A tryptophan on one of the target's helices was the most distinctive residue of this site, a broad aromatic surface among smaller hydrophobic and acidic side chains. The target was the antitoxin HicB from Microbacteriaceae, and the site ran from that helix across neighbouring strands rich in threonine and serine. Every structure and binding effect described here was computed, and none was measured.

The target sequence: MHKLSARAFRDDDGTWTIEIPELTSTSPSGATIVATGSATTFRGVSKAARDLASAWLDVEPAEVEVAVAVDAPDNIVQMIRESDRAEEEGNRARARGAQLRREAVQALREQGYPLEAAASVLGVSFQRVQKLAG

The starting design, a helical minibinder of 73 residues: SRRERSIRQHREMLEVSKANIENPPMKYVRILRFFVDNVPKSAREANPELKELYDEFKKFLEEFEKIQKAQSQ

Structure prediction before any mutation:
Amino acid sequence: MHKLSARAFRDDDGTWTIEIPELTSTSPSGATIVATGSATTFRGVSKAARDLASAWLDVEPAEVEVAVAVDAPDNIVQMIRESDRAEEEGNRARARGAQLRREAVQALREQGYPLEAAASVLGVSFQRVQKLAG
Amino acid sequence: SRRERSIRQHREMLEVSKANIENPPMKYVRILRFFVDNVPKSAREANPELKELYDEFKKFLEEFEKIQKAQSQ
């Protein structure tokens, strides 16, 4: 059983280009050739990837398993990376807020506020402030 | 683009195979045959470079088959 990974991307004409980076050869000119194929529709990509690998390796399709990952254009990849960074910043901000609330509860307790009063100050339920007190 | 790289790679396979038509790298021949059998008509119609490559592949495969038949005698 050959287990391979393929990449697929959508071309401007609505068809799909498929590459299997693990399947390469060096031409006599020194060029690196990567197994490349195509599919008319996205639904056909998995079968096309399998048939491509089968042709390259000269084995039956049943001997090949190809996992396909969809590539995005570079500008979309950058947008996704920016989204991940923004979400990470938001997570850090939420963590800092939670820490500040814990510190506030601790300070109120040191000043003699019962937890019920601390819950009122923070605008949260009694159960939530019990959790923050810890 | 990935399409342009794909075209260049397939053209390289074709040129290597043509240069050695009596004993080409069979991996390339299988991929060229796969390409001819599977490239969408709509893609060929939208992309003149792809159409040209497709036509050249068909021509190569026809010539290769003639040579192989003659060699098997």
């Amino acid at each position: 059983m050959h287990k391979l990974s393929a990449r697929a991307f959508r071309d401007d004409d609505g068809t799909w280009t498929i590459e299997i980076p693990e399947l390469t050869s060096t031409s006599p000119s020194g060029a690196t050739i990567v197994a490349t194929g195509s599919a008319t529709t996205f639904r056909g990509v998995s079968k096309a990837a399998r048939d491509l690998a089968s042709a390259w390796l000269d084995v039956e399709p049943a001997e090949v398993e190809v996992a396909v990952a969809v590539d995005a254009p570079d500008n979309i990849v950058q947008m996704i990376r920016e989204s991940d960074r923004a979400e990470e910043e938001g997570n850090r901000a939420r963590a800092r807020g939670a820490q500040l609330r814990r510190e506030a509860v601790q300070a109120l307790r040191e000043q003699g506020y019962p937890l019920e009063a601390a819950a009122s100050v923070l605008g949260v339920s009694f159960q939530r402030v019990q959790k923050l007190a810890g | 683009s990935r399409r342009e790289r794909s075209i260049r790679q397939h053209r390289e396979m074709l040129e290597v195979s043509k240069a050695n038509i009596e004993n080409p790298p069979m991996k390339y021949v299988r991929i060229l045959r796969f390409f001819v059998d599977n490239v969408p008509k709509s893609a060929r119609e939208a992309n003149p470079e792809l159409k040209e490559l497709y036509d050249e592949f068909k021509k190569f495969l026809e010539e290769f088959e003639k040579i192989q038949k003659a060699q098997s005698q």

The binder's first helix lay along the target's strands, and its second met the helix carrying target W56. Each mutant was compared with the parent sequence, meaning the best design up to that point.

## Q9V/E12R/F34E

The first mutant, Q9V/E12R/F34E, changed both interface helices. Binder Q9 had hydrogen-bonded to target T36 and the backbone of V34, binder E12 to target S27 and S29, and binder F34 had rested against target D51 and L52.

It ranked worse and was set aside. No reliable pose emerged, so we could not assign blame, although lost hydrogen bonds and a new acid beside target D51 were both plausible costs.

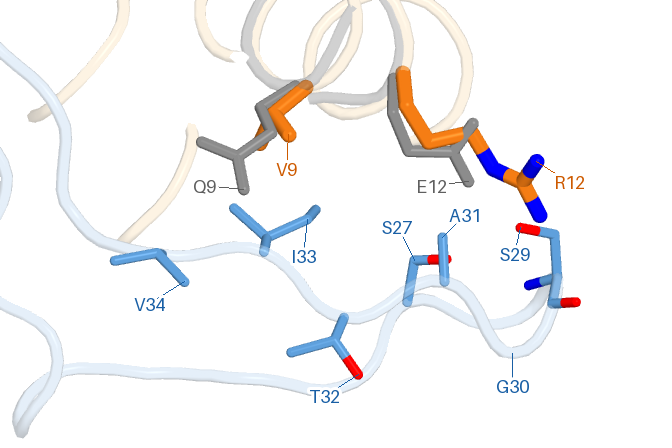
E12R and Q9V are laid onto the parent's pose near target S27, S29, I33 and V34, with old side chains gray, new ones orange and target residues blue. In every panel, a dashed line is a polar contact in that particular model; the text follows the consensus of the predictions, so the two can differ.

## V16E/A43E/D55E

Next, V16E/A43E/D55E brought in glutamates. Binder V16 had leaned on target P28, binder A43 had grazed target D13 and T15, and binder D55 had no regular partner.

Predicted binding was reduced, and the binder could not be placed with confidence. Perhaps extra negative charge suited this acidic surface poorly, but the edits were not tested separately.

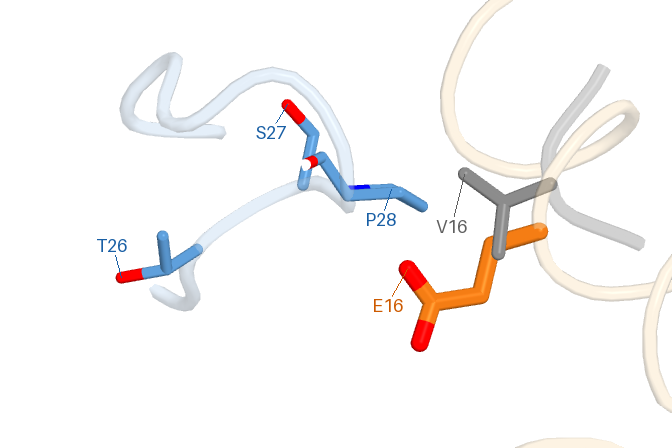
V16E is shown beside target T26, S27 and P28.

## R2I

Binder R2 had lain against target F9 and formed a salt bridge with D71, while sitting close to the like charge of target R7. R2I replaced it with a branched hydrocarbon.

This mutant scored below the starting design, which remained the parent sequence. Its pose was too uncertain for the contacts to tell us why.

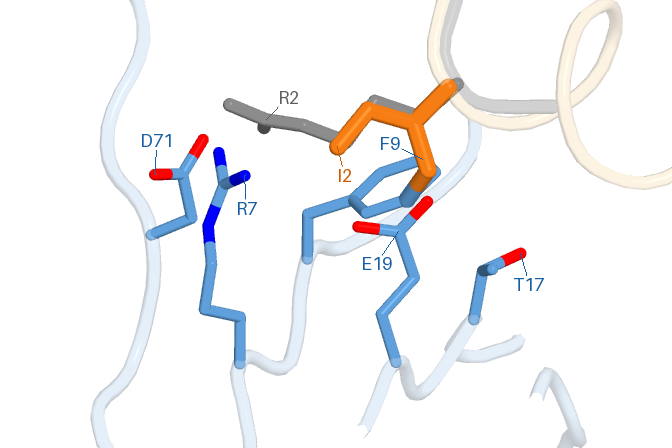
R2I appears among target R7, F9, T17, E19 and D71.

## F34L

On the second helix, F34L exchanged the aromatic ring that had touched target D51 and L52 for a smaller aliphatic side chain.

Predicted binding was greatly improved, and the mutant became the parent sequence. Binder L34 itself touched only target D51, but its neighbours shifted: binder Y28 reached target W56, and binder I31 traded target A55 for L52. Farther off, binder Q9 exchanged its hydrogen bond to target T36 for one to the T32 backbone, and binder R30 lost its bond to the target W56 backbone. Leucine probably let the helices settle together in a way the bulkier ring had hindered.

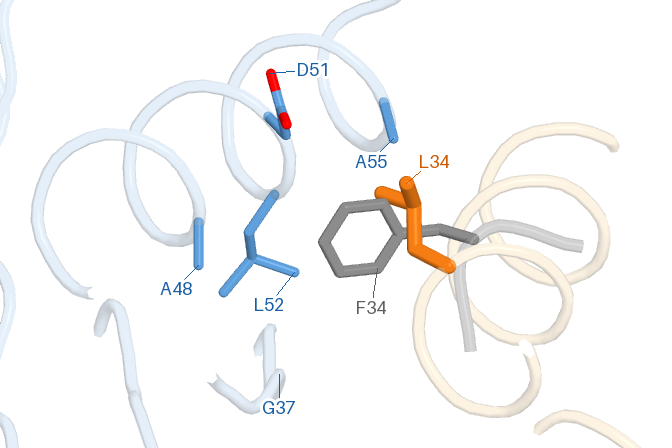
F34L is drawn with target G37, A48, D51, L52 and A55.

## R5K

Binder R5 had formed a salt bridge with target E19, and R5K offered the same charge on a different side chain.

The edit was predicted to be harmful and was dropped. Lysine still paired with E19, so the contacts did not explain the loss. Arginine's flat guanidinium group may simply have made a better partner for a carboxylate.

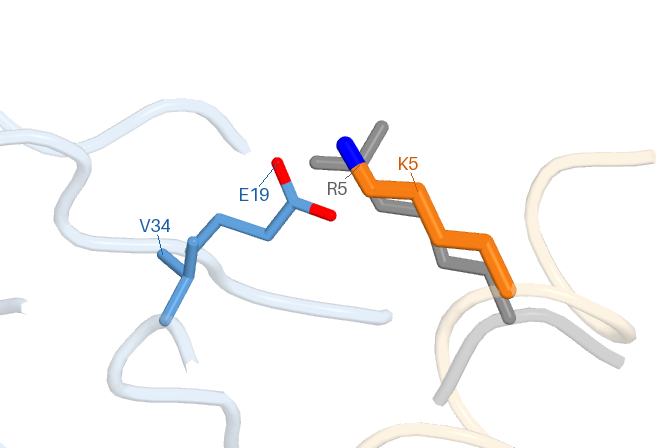
R5K is shown with target E19 and V34.

## E12R

E12R, now on its own, reversed the charge of a binder residue that had hydrogen-bonded to target S27 and S29 and touched I33.

Predicted binding was essentially unchanged, and the parent sequence kept its glutamate. The arginine lay along target A31 and I33 and bonded to the backbone of T32. One set of contacts apparently paid for the other, suggesting that the sign of the charge mattered little here.

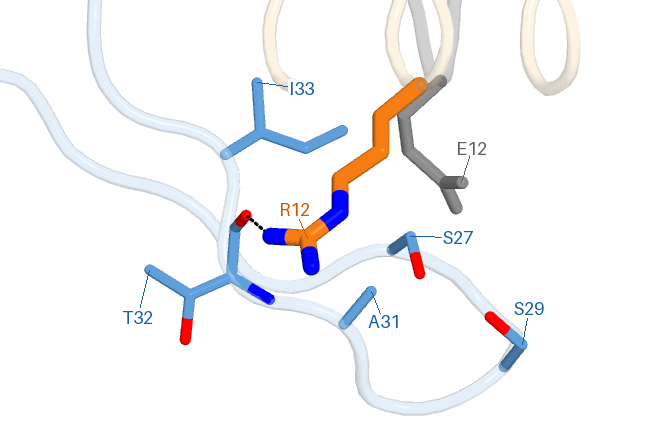
E12R appears beside target S27, S29, A31, T32 and I33.

## R2L

R2L put leucine in place of the binder arginine that lay on target F9, near R7 and paired with D71.

The mutant ranked worse. Leucine kept the F9 contact but gave up the salt bridge, and contacts shifted along the first helix, with binder Q9 and E12 losing their hydrogen bonds to target T32 and S29, respectively. Relief from the nearby positive charge seemingly did not cover those losses.

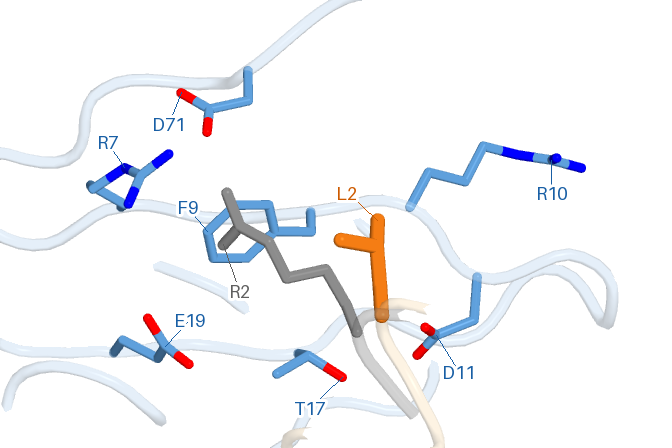
R2L is drawn among target residues including R7, F9, T17 and D71.

## S6T/H10E/K27E

In S6T/H10E/K27E, the old residues had quite different jobs. Binder S6 had only brushed target T17 and T36, binder H10 had lain against T36 and bonded to its backbone, and binder K27 had bonded to target S25 while resting on W56.

Together the edits were predicted to destabilize the complex severely. Binder T6 stayed marginal, E10 had no lasting contact, and E27 kept target W56 but lost S25. The missing hydrogen bonds and added negative charge were likely causes, though no single edit could be held responsible.

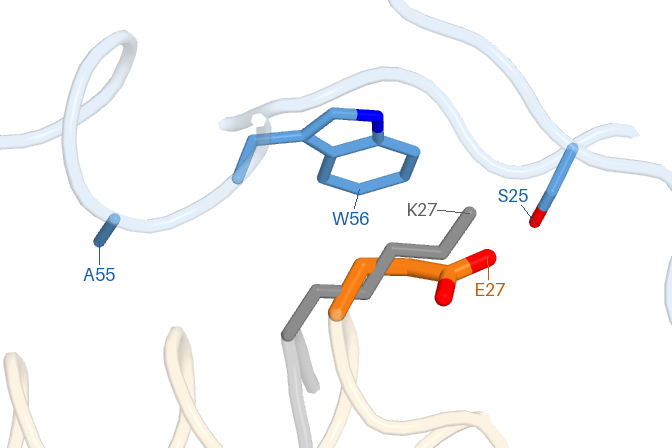
K27E is shown near target S25, A55 and W56.

## Y28L

Binder Y28 had spanned the two parts of the site, touching target I33 on a strand and W56 on the helix. Y28L made it a leucine.

The result scored below the parent sequence. Leucine retained I33 but no longer met W56, so the reach of the aromatic side chain probably mattered.

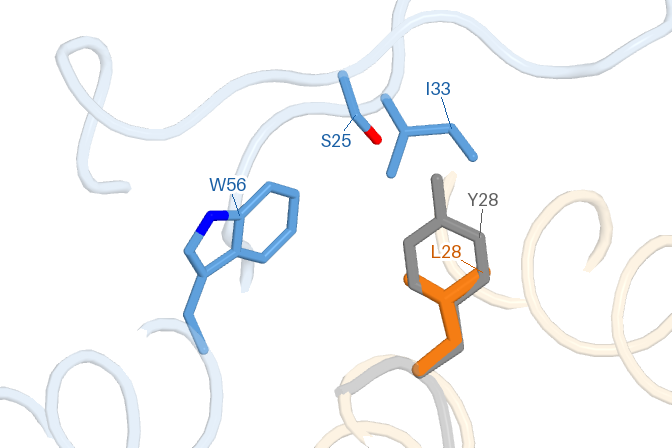
Y28L appears with target S25, I33 and W56.

## H10L

H10L changed only the binder histidine that had lain against target T36 and hydrogen-bonded to its backbone.

Predicted binding was sharply reduced. Leucine made just glancing contact with T36, and its side chain had no way to form that bond. Taken with the earlier glutamate, this suggested that the position needed a well-placed hydrogen-bonding group such as the histidine ring, which neither an acid nor a hydrocarbon supplied.

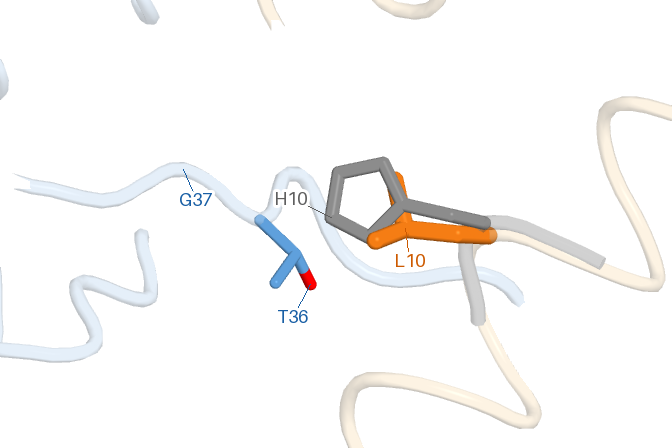
H10L is drawn beside target T36 and G37.

## R2I in the F34L background

R2I came up again, this time in a parent sequence carrying F34L. The binder's arginine still touched target F9, paired with D71 and sat near R7.

Here the mutant ranked better, and the edit was carried forward. Isoleucine contacted both target F9 and T17, whereas leucine had reached only F9; elsewhere, binder P40 lost touch with target T15. Since both hydrocarbons removed the charge, shape was the likelier advantage. Yet the same edit had been unfavourable in the starting design, so its value apparently depended on how the rest of the binder was seated.

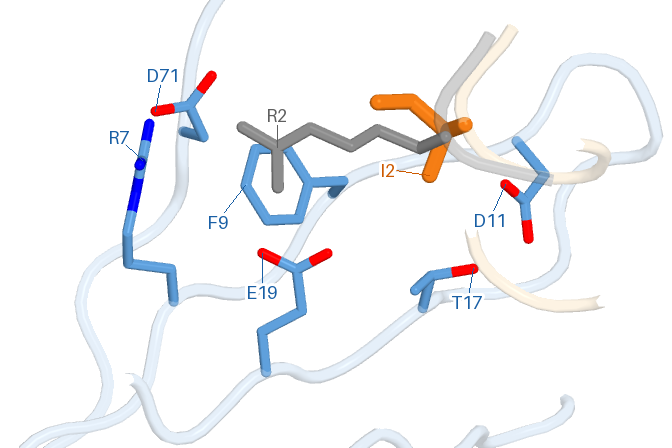
R2I is shown among target R7, F9, D11, T17, E19 and D71.

## I31L

Binder I31 had nestled against target L52 and W56. I31L moved the branch point of the side chain without changing its size.

This was predicted to destabilize the complex, and isoleucine stayed. Leucine touched target A55 and W56, leaving L52 to binder L34, while binder Y28 lost W56 and binder R30 no longer leaned on A55. A small change in shape seemed to have disturbed a closely fitted cluster.

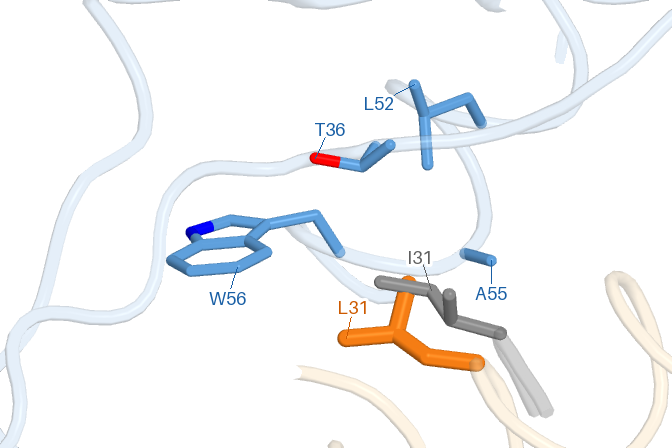
I31L appears with target T36, L52, A55 and W56.

## K27Y

K27Y placed an aromatic ring where the binder's lysine had bonded to target S25 and rested on W56.

It ranked worse than the parent sequence. Tyrosine made both of those contacts, but binder Y28 lost its hold on W56, and binder Q9 switched a hydrogen bond from target T32 to T36. The new ring may have crowded its neighbour off the tryptophan.

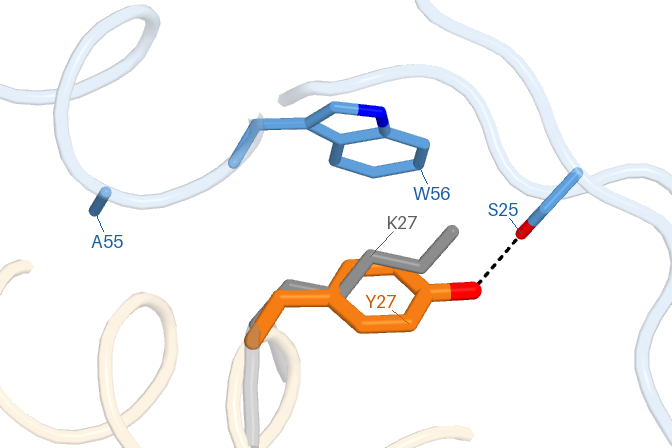
K27Y is drawn near target S25, A55 and W56.

## E12L/V39I/F57I

Of the binder residues changed in E12L/V39I/F57I, only E12 had engaged the target consistently, through S27, S29 and I33. Binder V39 lay in a loop and F57 in the fourth helix.

The combination was predicted to stabilize the complex and became the parent sequence. Binder L12 lay on target A31 and I33, I39 grazed target S38, and I57 made no steady contact. The backbone of binder N38 also gained a hydrogen bond to target T40, binder P40 regained target T15, and binder Q9 settled against target V34. Either hydrophobic contact at position 12 or a better-seated loop could have helped, but the credit belonged to the edits as a group.

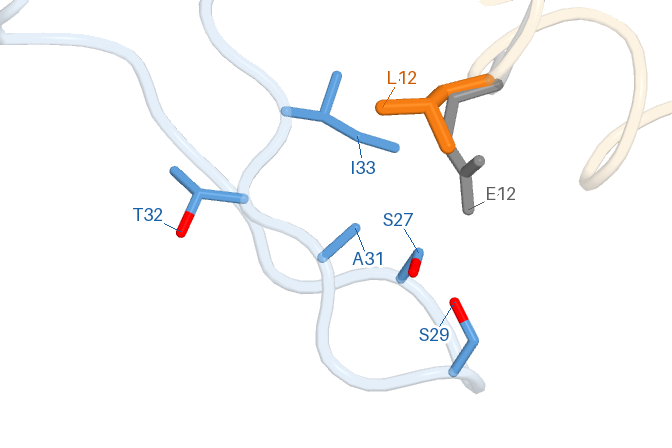
E12L is shown beside target S27, S29, A31, T32 and I33.

## L34V

L34V shortened the binder side chain that had been touching target D51.

This mutant scored far below the parent sequence. Valine had no stable contact with the target, and the bond from binder N38 to target T40 disappeared. With phenylalanine also ranking well below leucine, the position appeared to have a narrow size preference, and valine's weaker tendency to form helices may have added to the cost.

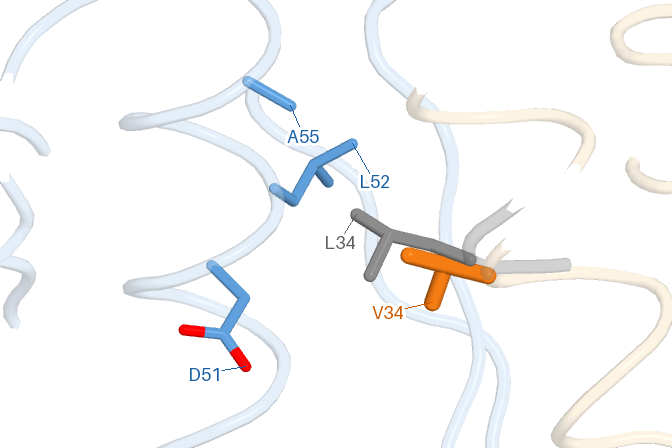
L34V appears with target D51, L52 and A55.

## R30L

Binder R30 had formed a salt bridge with target D58 and a hydrogen bond to the backbone of A55, lying against both residues. R30L substituted a nonpolar side chain.

The edit was predicted to be harmless, but it offered no clear gain and was not kept. Leucine still touched target A55, and binder N38 picked up target A39. The arginine's polar contacts may have been worth little on balance, as often happens where water competes for them.

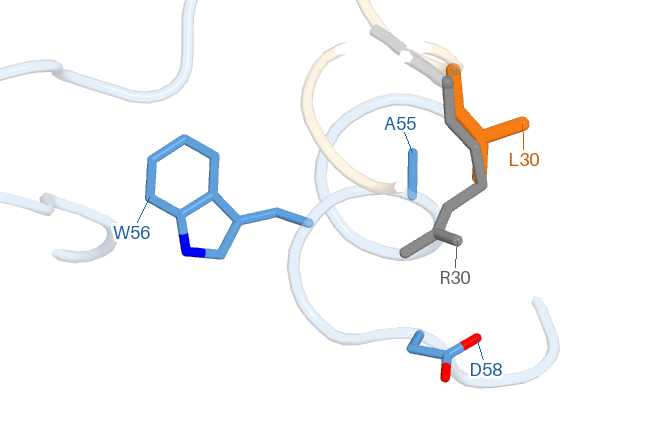
R30L is drawn beside target A55, W56 and D58.

## Y28Q/I31K/I39K

Y28Q/I31K/I39K introduced an amide and two positive charges. Binder Y28 had bonded to target S25 and touched I33 and W56, binder I31 had sat against target L52 and W56, and binder I39 had skimmed target S38.

Predicted binding was greatly reduced, and no trustworthy pose remained. Losing the hydrophobic cover around target W56 was a reasonable explanation, though we could not separate the edits.

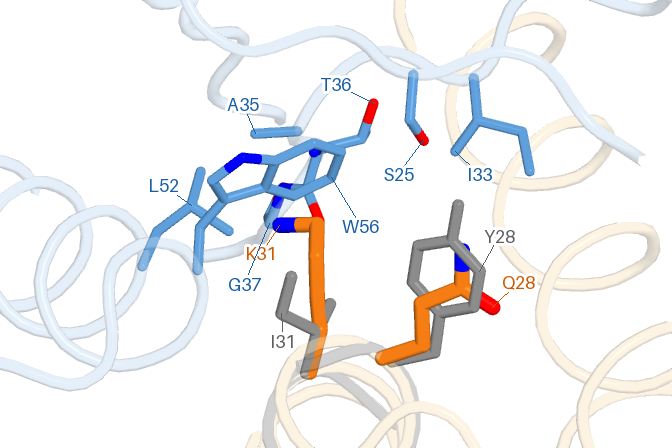
I31K and Y28Q are laid onto the parent's pose near target S25, I33, L52 and W56.

## The design and its site

The best design in the series was the E12L/V39I/F57I mutant, which differed from the start by R2I/E12L/F34L/V39I/F57I. It ranked far better than the starting design, and its interface was predicted with confidence.

Its sequence: SIRERSIRQHRLMLEVSKANIENPPMKYVRILRLFVDNIPKSAREANPELKELYDEIKKFLEEFEKIQKAQSQ

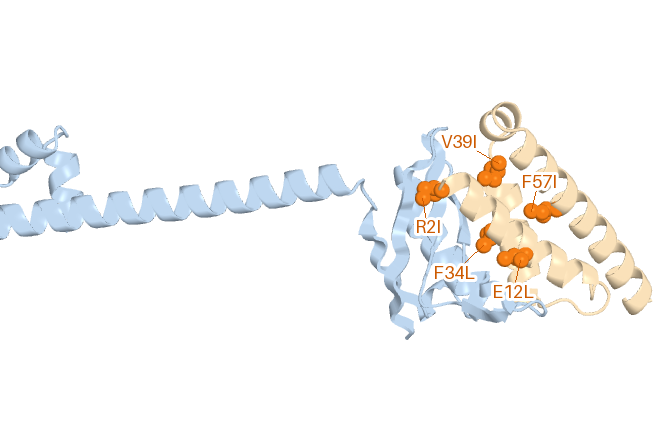
The whole final complex is shown with the target pale blue, the binder pale orange and the side chains that differ from the start as orange spheres.

So what did this target want from a binder? Along the strands, the predictions favored polar side chains that reached the target's backbone, above all binder H10 at target T36. Binder Q9 made similar bonds but was never edited alone. Arginine was preferred to lysine at binder position 5, opposite target E19, and isoleucine at position 2 suited target F9 and T17 once binder L34 was present.

Against the target's helix, the predictions favored closely fitted hydrophobic shapes: leucine at binder position 34, isoleucine at 31, and tyrosine at 28 spanning target I33 and W56, with lysine beside it at 27. Binder positions 12 and 30 were more forgiving and accepted either charged or nonpolar side chains. The changes to avoid, by these predictions, were replacing binder H10, going larger or smaller than leucine at 34, and probably adding several acids or putting polar groups in place of binder Y28 and I31, where they covered the tryptophan.